Antibody Fv variants against an HNH endonuclease

The binder covers a surface of the HNH endonuclease where a loop runs into an acidic stretch of helix, with an arginine from a neighboring helix close by. All structures and binding outcomes described here are computational estimates, and none has been measured.

Target sequence: MSANAPQGGHVARSAAMLCQDPAFRLYLDRRRRHKLQLDESQLPDGTHSEQDARDWLCAACNIRSRAELDHDYEAERTFRQVRNRFNRWRAKQRGQA

Starting Fv: VH: QVQLQQWGAGLLKPSETLSLTCAVYGGSVIQSVWSWIRQPPGKGLEWIGEILMGTVTKYNPSLKSRVTMSVDTSKNQFSLKVSSVTAADTAVYFCARRSLYTNEIGVWGKGTTVTVSS VL: QSVLTQPPSASGTPGQRVSISCSGSSSNIGAGNVWWYQQLPGTAPKLLIFNNNRRPSGVPDRFSGSKSGTSASLAISGLRSEDEADYYCAAWDSSSGRNVFGTGTKVTVL

Folding the sequences together gives this model.
Amino acid sequence: MSANAPQGGHVARSAAMLCQDPAFRLYLDRRRRHKLQLDESQLPDGTHSEQDARDWLCAACNIRSRAELDHDYEAERTFRQVRNRFNRWRAKQRGQA
Amino acid sequence: QVQLQQWGAGLLKPSETLSLTCAVYGGSVIQSVWSWIRQPPGKGLEWIGEILMGTVTKYNPSLKSRVTMSVDTSKNQFSLKVSSVTAADTAVYFCARRSLYTNEIGVWGKGTTVTVSS
Amino acid sequence: QSVLTQPPSASGTPGQRVSISCSGSSSNIGAGNVWWYQQLPGTAPKLLIFNNNRRPSGVPDRFSGSKSGTSASLAISGLRSEDEADYYCAAWDSSSGRNVFGTGTKVTVL
């Protein structure tokens, strides 16, 4: 049995799942629209790929790959803050539906 | 993996309009940023402009009055027009993909040679 | 108009190390990442180095990049005849809000 090189840590796996999550990519669409002060006709939903989400997250955490999240305390702390902000945003979206 | 195929008329007379098209495979033209970059014979790379997320354009100020970029979402293509061409517009024209957050230009078309006759 | 400055040429014999400088400003190289492109004759530029010092899959490890302050450098160790090409640095320039390219360096293998 293979026990000698478990791949990716728990935090890196969580970050990968976040980048795949359509709700997180929607959050990034709307966050960027707000930051650029544009409306939906100028920057519509669906403009973030999984790779765009990964690039954003790595830049926000000041890392080169999500694997670093299991080995860099400051990066992991930032990731958890991002995830918390996303979860609050998602909760508000459901409450307004 | 994103791949780009580009085409258009390669020989023009002065005052005509240059028109080039770039098809996007393995990605969506409304994602990322799509650019046109040209290279006159024996010279360096000159950024022409980009279209962000299918709707927002930015053009090189030296060319802005003559340049139009557009997107056809149904065909997953983006295009370049340069009006009123002269010999100075002779170049190889590349379409390219720029990453939204890293700003990396990581994918290039093979180039289209455009020659403006005298 | 922002442009990154490179030497127009560099040369070496097979096996030597060649370095190419790229000089920018605080609004581009000093603020962010540097990319390097290899352009073989008659072809499109190909990404050679990204994020200052990283190699895409398929790029030999004899290509390396670095940056310090507002300048960057590409090094080619173990120079080979197939390395004869034009090389361009690039960076995002925050003052103009676009990518800017280096002036280009022709590498000749003697």
């Amino acid at each position: 049995m293979s026990a000698n090189a478990p791949q990716g840590g728990h935090v890196a796996r969580s970050a990968a799942m976040l980048c795949q999550d359509p709700a997180f990519r929607l959050y990034l669409d709307r966050r960027r629209r707000h930051k650029l002060q544009l409306d939906e006709s100028q920057l519509p939903d669906g403009t973030h790929s999984e790779q765009d989400a990964r690039d954003w997250l790595c830049a926000a955490c000041n890392i080169r790959s999500r694997a670093e999240l299991d080995h860099d305390y400051e990066a992991e702390r930032t990731f958890r803050q991002v995830r918390n902000r996303f979860n609050r945003w998602r909760a508000k979206q459901r409450g307004q539906a | 993996q994103v791949q780009l195929q580009q085409w258009g008329a390669g020989l023009l007379k002065p005052s005509e309009t240059l028109s080039l098209t770039c098809a996007v495979y393995g990605g969506s033209v409304i994602q990322s940023v799509w650019s046109w970059i040209r290279q006159p014979p024996g010279k360096g790379l000159e950024w022409i402009g980009e279209i962000l997320m299918g709707t927002v354009t930015k053009y090189n100020p030296s060319l802005k009055s003559r340049v139009t970029m557009s997107v056809d979402t149904s065909k997953n293509q983006f295009s370049l027009k340069v009006s009123s061409v002269t010999a100075a517009d002779t170049a190889v024209y590349f379409c390219a993909r720029r990453s939204l957050y890293t700003n990396e230009i990581g994918v290039w078309g093979k180039g289209t040679t455009v020659t403006v006759s005298s | 108009q922002s442009v990154l400055t490179q030497p127009p040429s560099a040369s070496g014999t097979p096996g030597q190390r060649v370095s190419i400088s790229c000089s920018g400003s605080s609004s581009n190289i000093g603020a962010g990442n540097v990319w390097w492109y290899q352009q073989l004759p008659g072809t499109a530029p190909k990404l050679l180095i990204f994020n200052n010092n990283r190699r895409p899959s398929g790029v030999p490890d004899r290509f390396s990049g670095s940056k310090s302050g507002t300048s960057a450098s590409l090094a080619i160790s173990g120079l080979r005849s197939e390395d004869e090409a034009d090389y361009y640095c690039a960076a995002w320039d925050s003052s103009s809000g676009r990518n800017v390219f280096g002036t280009g360096t022709k590498v000749t293998v003697l």

Residues are numbered sequentially along each chain. Binder residues carry the label VH or VL, and unlabelled residues belong to the target.

In the starting model, CDR-H3 meets the helices. VH Tyr101 hydrogen bonds to His48 and lies against His48, Asp52, Asp55 and Trp56. Beside it, VH Leu100 contacts Arg32 and His48, VH Ser99 hydrogen bonds to Asp55, and VH Thr102 rests on that same aspartate. From CDR-H1, VH Gln31 hydrogen bonds to the backbone of Gly46 and follows the loop over Thr47, His48 and Ser49. In CDR-H2, VH Met53 sits against Arg32, Leu43 and Thr47, while VH Thr55 hydrogen bonds to the backbone of Gln42. Each variant is built on the incumbent, the best design so far, and compared with it.

Variant 1. With serine in place of VH Thr55 and tryptophan in place of VH Tyr101, computed binding goes down sharply. The variant cannot be placed reliably on the target, so its contacts are unknown. Serine keeps the hydroxyl of the threonine that met Gln42, whereas tryptophan replaces the phenol at His48 with a larger ring system and different hydrogen-bonding geometry. That makes tryptophan the likelier cause, although the two substitutions are not separated. The starting design remains the incumbent.

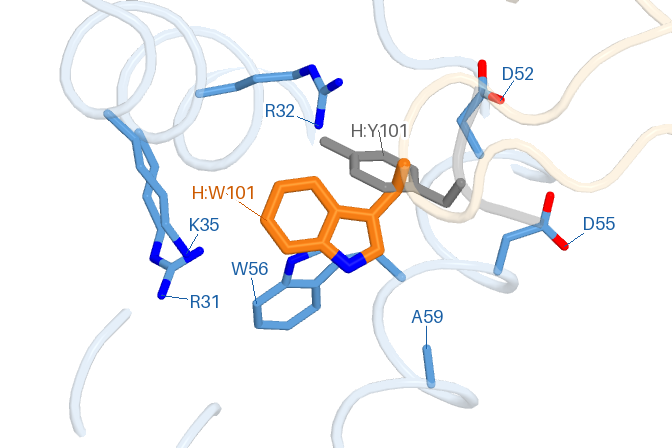
Tryptophan in place of VH Tyr101, with the old side chain gray, the new one orange, and target residues including Arg32, Asp52, Asp55 and Trp56 blue. Each close-up shows one of several predicted models, with close polar atoms joined by dashes; the text goes by what most predictions agree on, which may be fewer bonds.

Variant 2. This variant has serine in place of VH Gln31, glycine in place of VH Ser32 and phenylalanine in place of VH Met53. It scores far below the incumbent, and no dependable model of the complex emerges. Serine is probably too short to reproduce the glutamine's bond to Gly46. Glycine removes a side chain that grazed Thr47 and Asp52 and may loosen CDR-H1, while phenylalanine puts a rigid ring where flexible methionine fitted. Any of these could contribute, and none is kept.

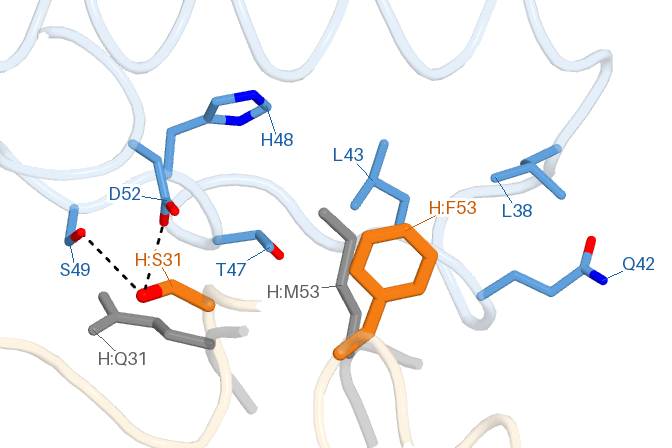
Serine in place of VH Gln31 and phenylalanine in place of VH Met53, shown with Leu43, Thr47, His48 and Ser49.

Variant 3. Isoleucine in place of VH Val56, aspartate in place of VL Asn53 and glutamine in place of VL Arg54 are together predicted to improve binding. The asparagine had no persistent contact, but VL Asp53 forms a salt bridge with Arg64. VL Gln54 skims Arg64 as the arginine did, now without a like charge. VH Ile56, one carbon larger than valine, just reaches Leu36 and Leu38. Better charge matching around Arg64 is a plausible explanation, though no substitution is tested alone. All three pass into the new incumbent.

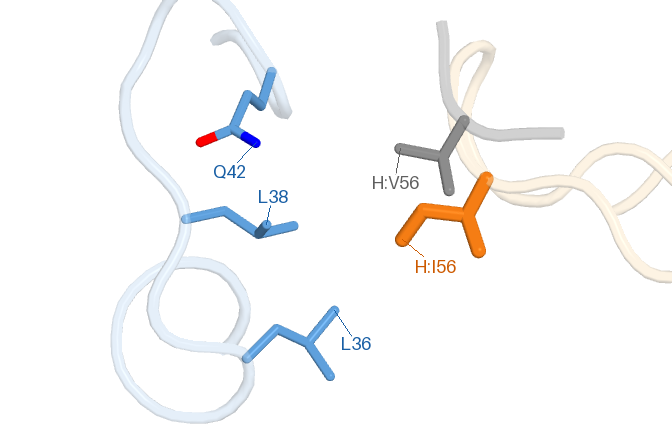
Isoleucine in place of VH Val56, shown with Leu36, Leu38 and Gln42.

Variant 4. Serine in place of VH Gln31 is paired with arginine in place of VL Gln54. The predicted effect is strongly negative, and the binding geometry is too uncertain to interpret. The pair removes the amide that bonded to the Gly46 backbone and returns a positive charge to the neighborhood of Arg64. Because the starting design accommodates that arginine, suspicion falls more on the serine. The incumbent stands.

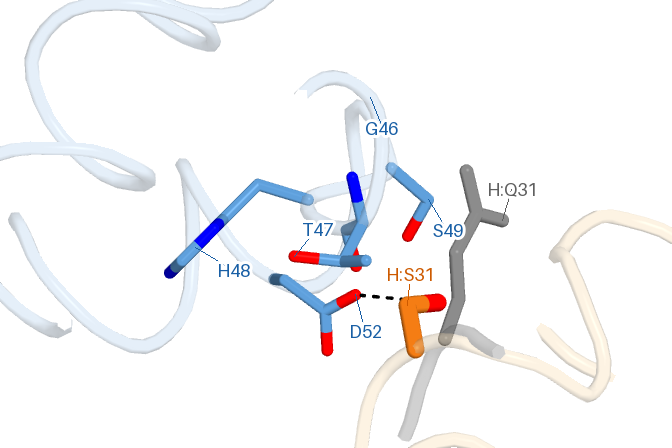
Serine in place of VH Gln31, with the target loop from Gly46 to Ser49 and Asp52.

Variant 5. The only substitution is alanine in place of VH Ser99, and the modelled interface improves. The serine's hydrogen bond to Asp55 gives way to a glancing contact, and VH Met53 stops resting against Arg32. These losses do not explain the gain. One possibility is that the hydroxyl's bond did not repay the cost of removing it from water; another is that alanine better suits the shape of CDR-H3. VH Ala99 is carried forward.

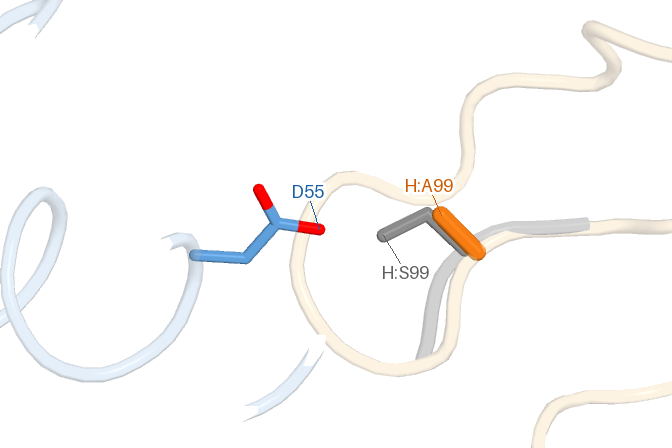
Alanine in place of VH Ser99, shown with Asp55.

Variant 6. With serine in place of VH Gln31, glycine in place of VH Thr55 and arginine in place of VL Gln54, the modelled interface deteriorates. VH Ser31 still meets Thr47 but lacks the bond to Gly46 and the contact with Ser49. Glycine gives up what had become a faint contact with Gln42, VL Arg54 brings like charge close to Arg64, and VH Met53 leaves Thr47. A looser hold on the loop and charge repulsion may both matter. The contacts do not show why the drop is milder than in variant 4. Nothing is retained.

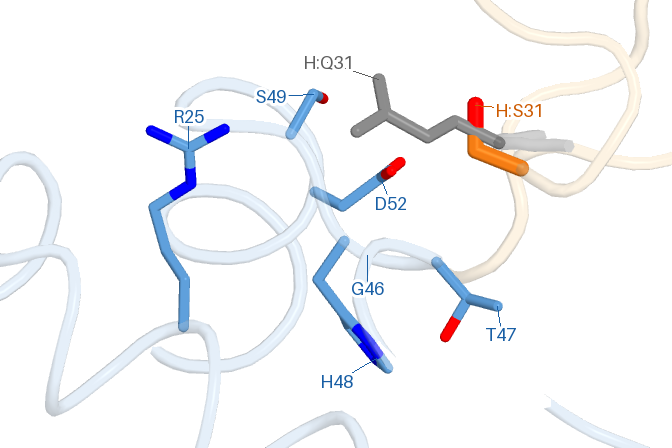
Serine in place of VH Gln31, shown with Arg25, Gly46, Thr47, His48 and Ser49.

Variant 7. Here the binder carries asparagine in place of VH Ile30, phenylalanine in place of VH Ile56 and asparagine in place of VH Tyr101. Computed binding falls steeply. VH Asn101 hydrogen bonds to Arg32 and His48 and touches Trp56, but lacks the ring's packing against His48, Asp52 and Asp55. VH Phe56 loses the isoleucine's contact with Leu38, and VH Asn30 no longer brushes the loop. The whole Fv shifts: VH Ser32 gains hydrogen bonds to Ser49 and Asp52 and VH Val2 meets Gln51, while VH Met53 leaves Leu43, VH Thr102 leaves Asp55 and the VL Asn51 backbone loses its bond to Arg64. New polar bonds apparently cannot make up for the lost fit, and the incumbent is unchanged.

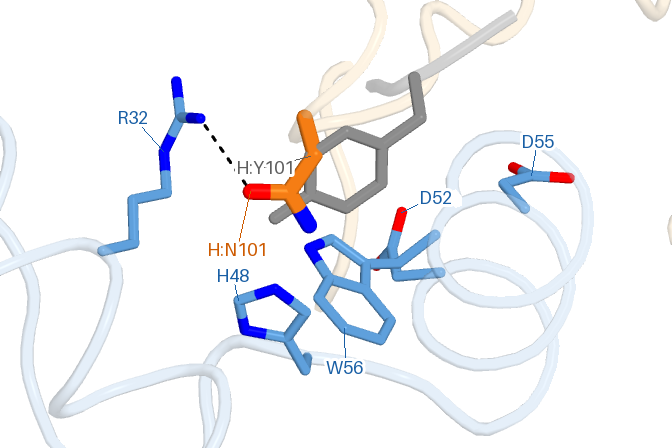
Asparagine in place of VH Tyr101, shown with Arg32, His48, Asp52, Asp55 and Trp56.

Variant 8. Glutamate in place of VH Leu52 comes with tyrosine in place of VL Arg55, and computed binding goes up. Where leucine only grazed Arg32, VH Glu52 makes a salt bridge with it. VL Tyr55 has no lasting target contact, whereas the arginine lightly touched Ala3, and VH Met53 loses its contact with Thr47. The new charge pair is the most evident explanation, but a contribution from the tyrosine cannot be excluded. Both substitutions join the incumbent.

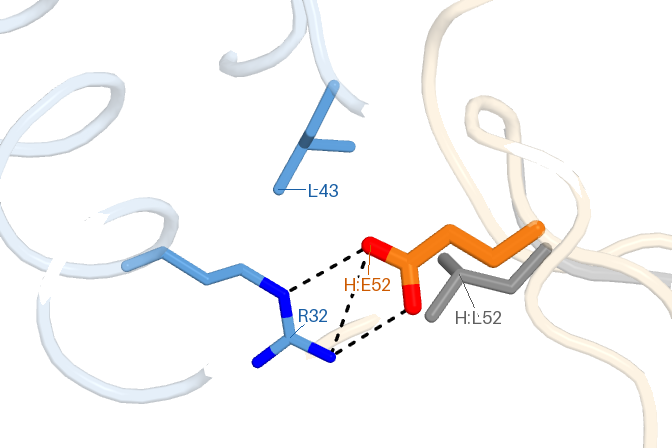
Glutamate in place of VH Leu52, shown with Arg32 and Leu43.

Variant 9. Serine in place of VH Gly54, lysine in place of VH Tyr101 and glutamate in place of VL Asp53 are predicted to impair binding severely. No trustworthy arrangement of the complex results. Lysine might seem a match for Asp52 and Asp55, but it lacks the flat ring that lay against them and against His48 and Trp56. Glutamate lengthens the side chain paired with Arg64, and serine may restrict the backbone at a glycine that had no steady contact. Their shares cannot be told apart, and all are dropped.

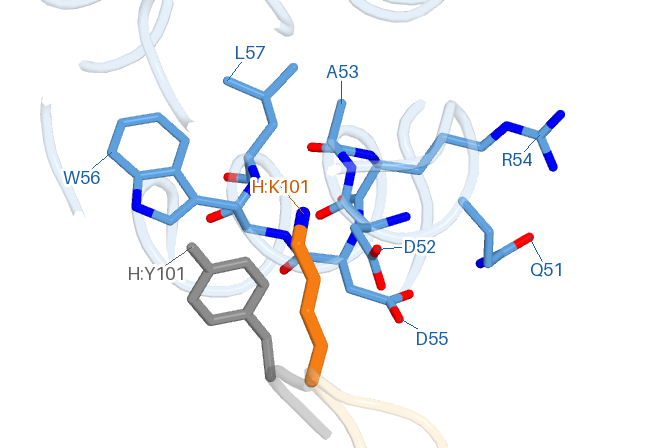
Lysine in place of VH Tyr101, with the variant laid onto the earlier design's pose beside target residues Gln51 through Leu57.

Variant 10. With serine in place of VH Ile30 alone, computed binding is essentially unchanged. Isoleucine made only marginal contact with Asp45, Gly46 and Thr47, and serine still skims the last two. The position seems to lie at the rim of the interface, where hydrophobic bulk adds little. The incumbent keeps its isoleucine.

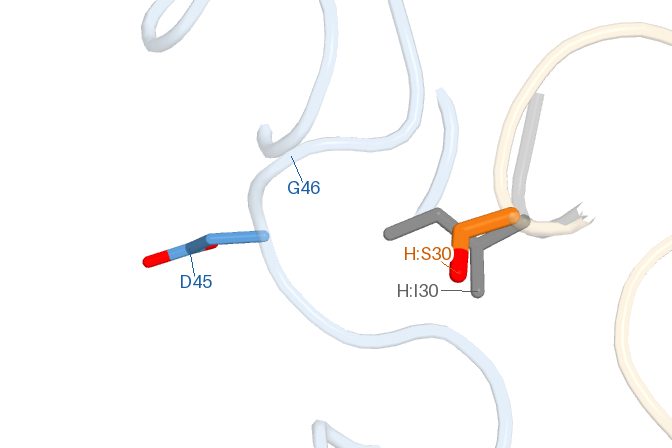
Serine in place of VH Ile30, shown with Asp45 and Gly46.

Variant 11. Serine in place of VH Ile30 now accompanies serine in place of VH Gln31 and arginine in place of VL Gln54. The combination scores far below the incumbent. VH Ser31 bonds to the backbone of Thr47 rather than Gly46, VH Ser30 only grazes Thr47, and the Fv settles differently. VH Met53 moves from Pro44 to Thr47 and His48, VH Ser32 bonds to Asp52, and VH Leu100 loses His48. VL Arg54 reaches Ser2 and Ala5 and forms a salt bridge with Glu68, yet lies against the like-charged Arg64. Since VH Ser30 is neutral alone, the other two substitutions probably account for the loss. The variant is set aside.

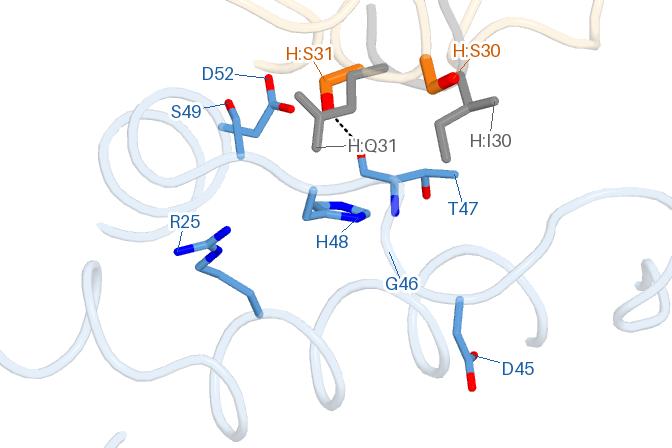
Serine in place of both VH Ile30 and VH Gln31, shown with Arg25, Asp52 and the loop from Asp45 to Ser49.

Variant 12. Histidine in place of VH Gln31 has a negative predicted effect. It preserves the bond to the Gly46 backbone and the contacts with Thr47 and Ser49, and it adds His48, while VH Met53 regains Thr47. The contacts therefore do not account for the result. A rigid ring may form the bond with poorer geometry than a flexible amide does. Glutamine stays.

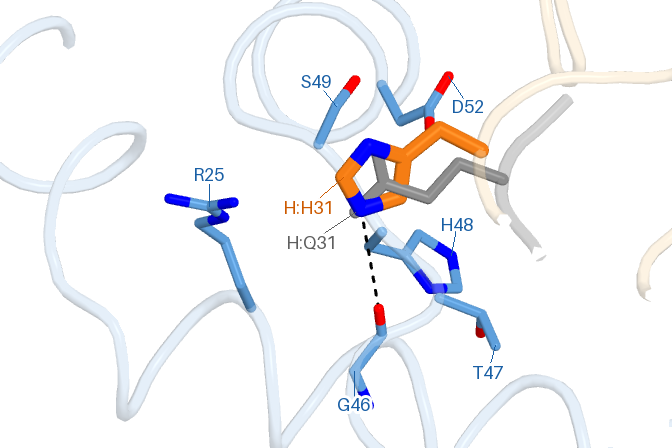
Histidine in place of VH Gln31, shown with Gly46, Thr47, His48 and Ser49.

Variant 13. With leucine in place of VH Gln31, computed binding goes down. Leucine lies against Thr47 and His48, but its side chain cannot hydrogen bond to Gly46 and no longer meets Ser49. Added contacts of VH Ile56 with Leu43 and VH Leu100 with Asp52 do not compensate. Taken with the histidine result, this suggests that the loop favors both the polarity and the shape of glutamine, which the incumbent retains.

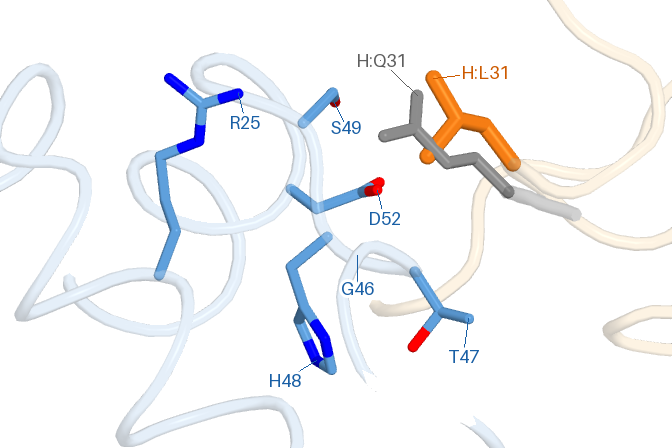
Leucine in place of VH Gln31, shown with Arg25, Asp52 and the loop from Gly46 to Ser49.

Variant 14. CDR-H3 receives serine in place of VH Ala99, asparagine in place of VH Tyr101 and histidine in place of VH Thr102. The modelled interface deteriorates greatly, and the Fv finds no well-defined position. Serine undoes the favorable substitution of variant 5, asparagine removes the central ring, and histidine adds bulk where threonine rested on Asp55. All three alter residues facing that aspartate and may share the cost. None is adopted.

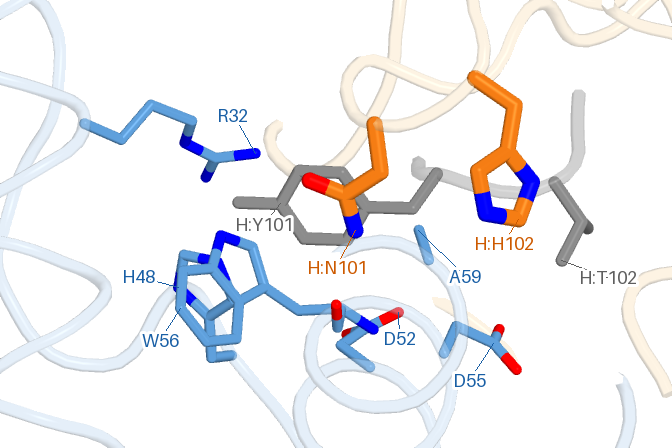
Asparagine in place of VH Tyr101 and histidine in place of VH Thr102, shown with His48, Asp52, Asp55 and Trp56.

Variant 15. A design with asparagine in place of VH Ile30, glutamine in place of VH Tyr101 and proline in place of VL Gln54 scores far below the incumbent. Its contacts cannot be assigned with confidence. Glutamine can hydrogen bond but probably cannot cover the surface between His48 and Trp56 as tyrosine does. Proline removes the side chain lying against Arg64 and could distort CDR-L2, while the asparagine replaces only a peripheral contact. The incumbent holds.

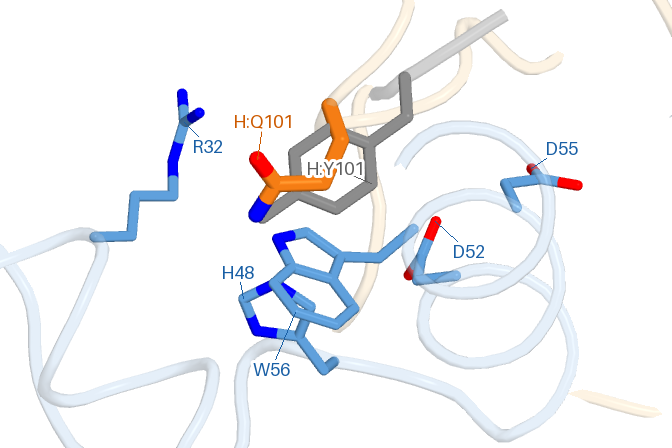
Glutamine in place of VH Tyr101, shown with Arg32, His48, Asp52, Asp55 and Trp56.

Variant 16. Alanine in place of VH Gln31, phenylalanine in place of VH Met53 and arginine in place of VL Gln54 are predicted to impair binding. Alanine keeps Thr47 but loses Ser49 and the bond to Gly46. Phenylalanine lies against Arg32, Leu43 and Thr47 instead of Pro44, and VL Arg54 again pairs with Glu68 while sitting close to Arg64. Elsewhere, VH Arg97 gains a salt bridge with Asp52 and VH Ile56 loses Leu38. The lost loop bond and the like-charge contact plausibly outweigh the gains, and the phenylalanine's own effect is unresolved. These substitutions are not carried forward.

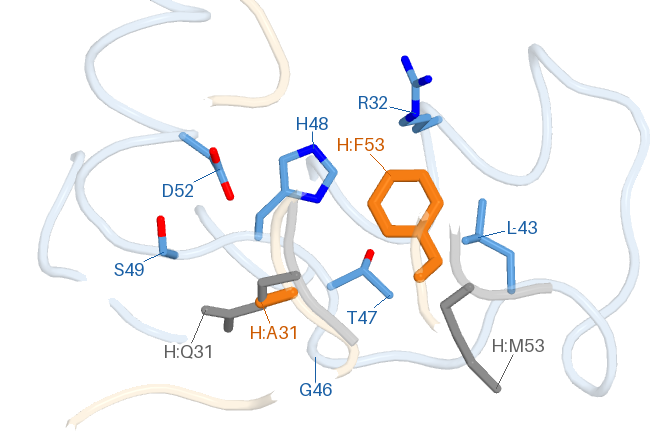
Alanine in place of VH Gln31 and phenylalanine in place of VH Met53, shown with Arg32, Leu43, Gly46 and Thr47.

The best design of the series is variant 8, whose computed binding is far above that of the start and whose interface is modelled with confidence. It carries VH Glu52, VH Ile56, VH Ala99, VL Asp53, VL Gln54 and VL Tyr55.

Final Fv: VH: QVQLQQWGAGLLKPSETLSLTCAVYGGSVIQSVWSWIRQPPGKGLEWIGEIEMGTITKYNPSLKSRVTMSVDTSKNQFSLKVSSVTAADTAVYFCARRALYTNEIGVWGKGTTVTVSS VL: QSVLTQPPSASGTPGQRVSISCSGSSSNIGAGNVWWYQQLPGTAPKLLIFNNDQYPSGVPDRFSGSKSGTSASLAISGLRSEDEADYYCAAWDSSSGRNVFGTGTKVTVL

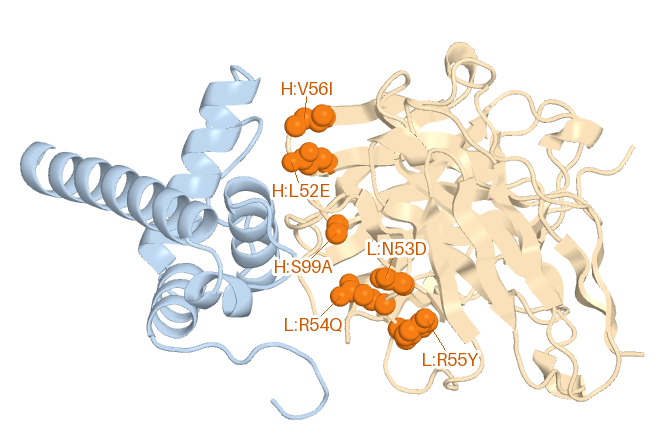
The whole final complex, with the target pale blue, the binder pale orange and the side chains that differ from the start as orange spheres.

Against this target, the predictions favor a binder anchored by VH Tyr101 and VH Gln31. The tyrosine hydrogen bonds to His48 and spreads its ring over Asp52, Asp55 and Trp56. Every variant replacing it fares far worse, although each also carries other substitutions. The glutamine supplies a long, flexible amide to the Gly46 backbone. Histidine and leucine each lower predicted binding there, as do all combinations containing serine or alanine at that position.

Around these anchors, the models favor acidic side chains facing the target's arginines, with VH Glu52 at Arg32 and VL Asp53 at Arg64 beside a neutral VL Gln54, though this evidence also comes from combined substitutions. Packing completes the interface: VH Met53 on Pro44, VH Ile56 on Leu38, VH Leu100 on Arg32 and His48, and VH Thr102 on Asp55. Alanine is preferred to serine at VH position 99, while VH position 30 accepts isoleucine or serine. The predictions argue against replacing either anchor, placing positive charge beside Arg64, or pursuing extra hydrogen bonds and salt bridges at the expense of the central fit.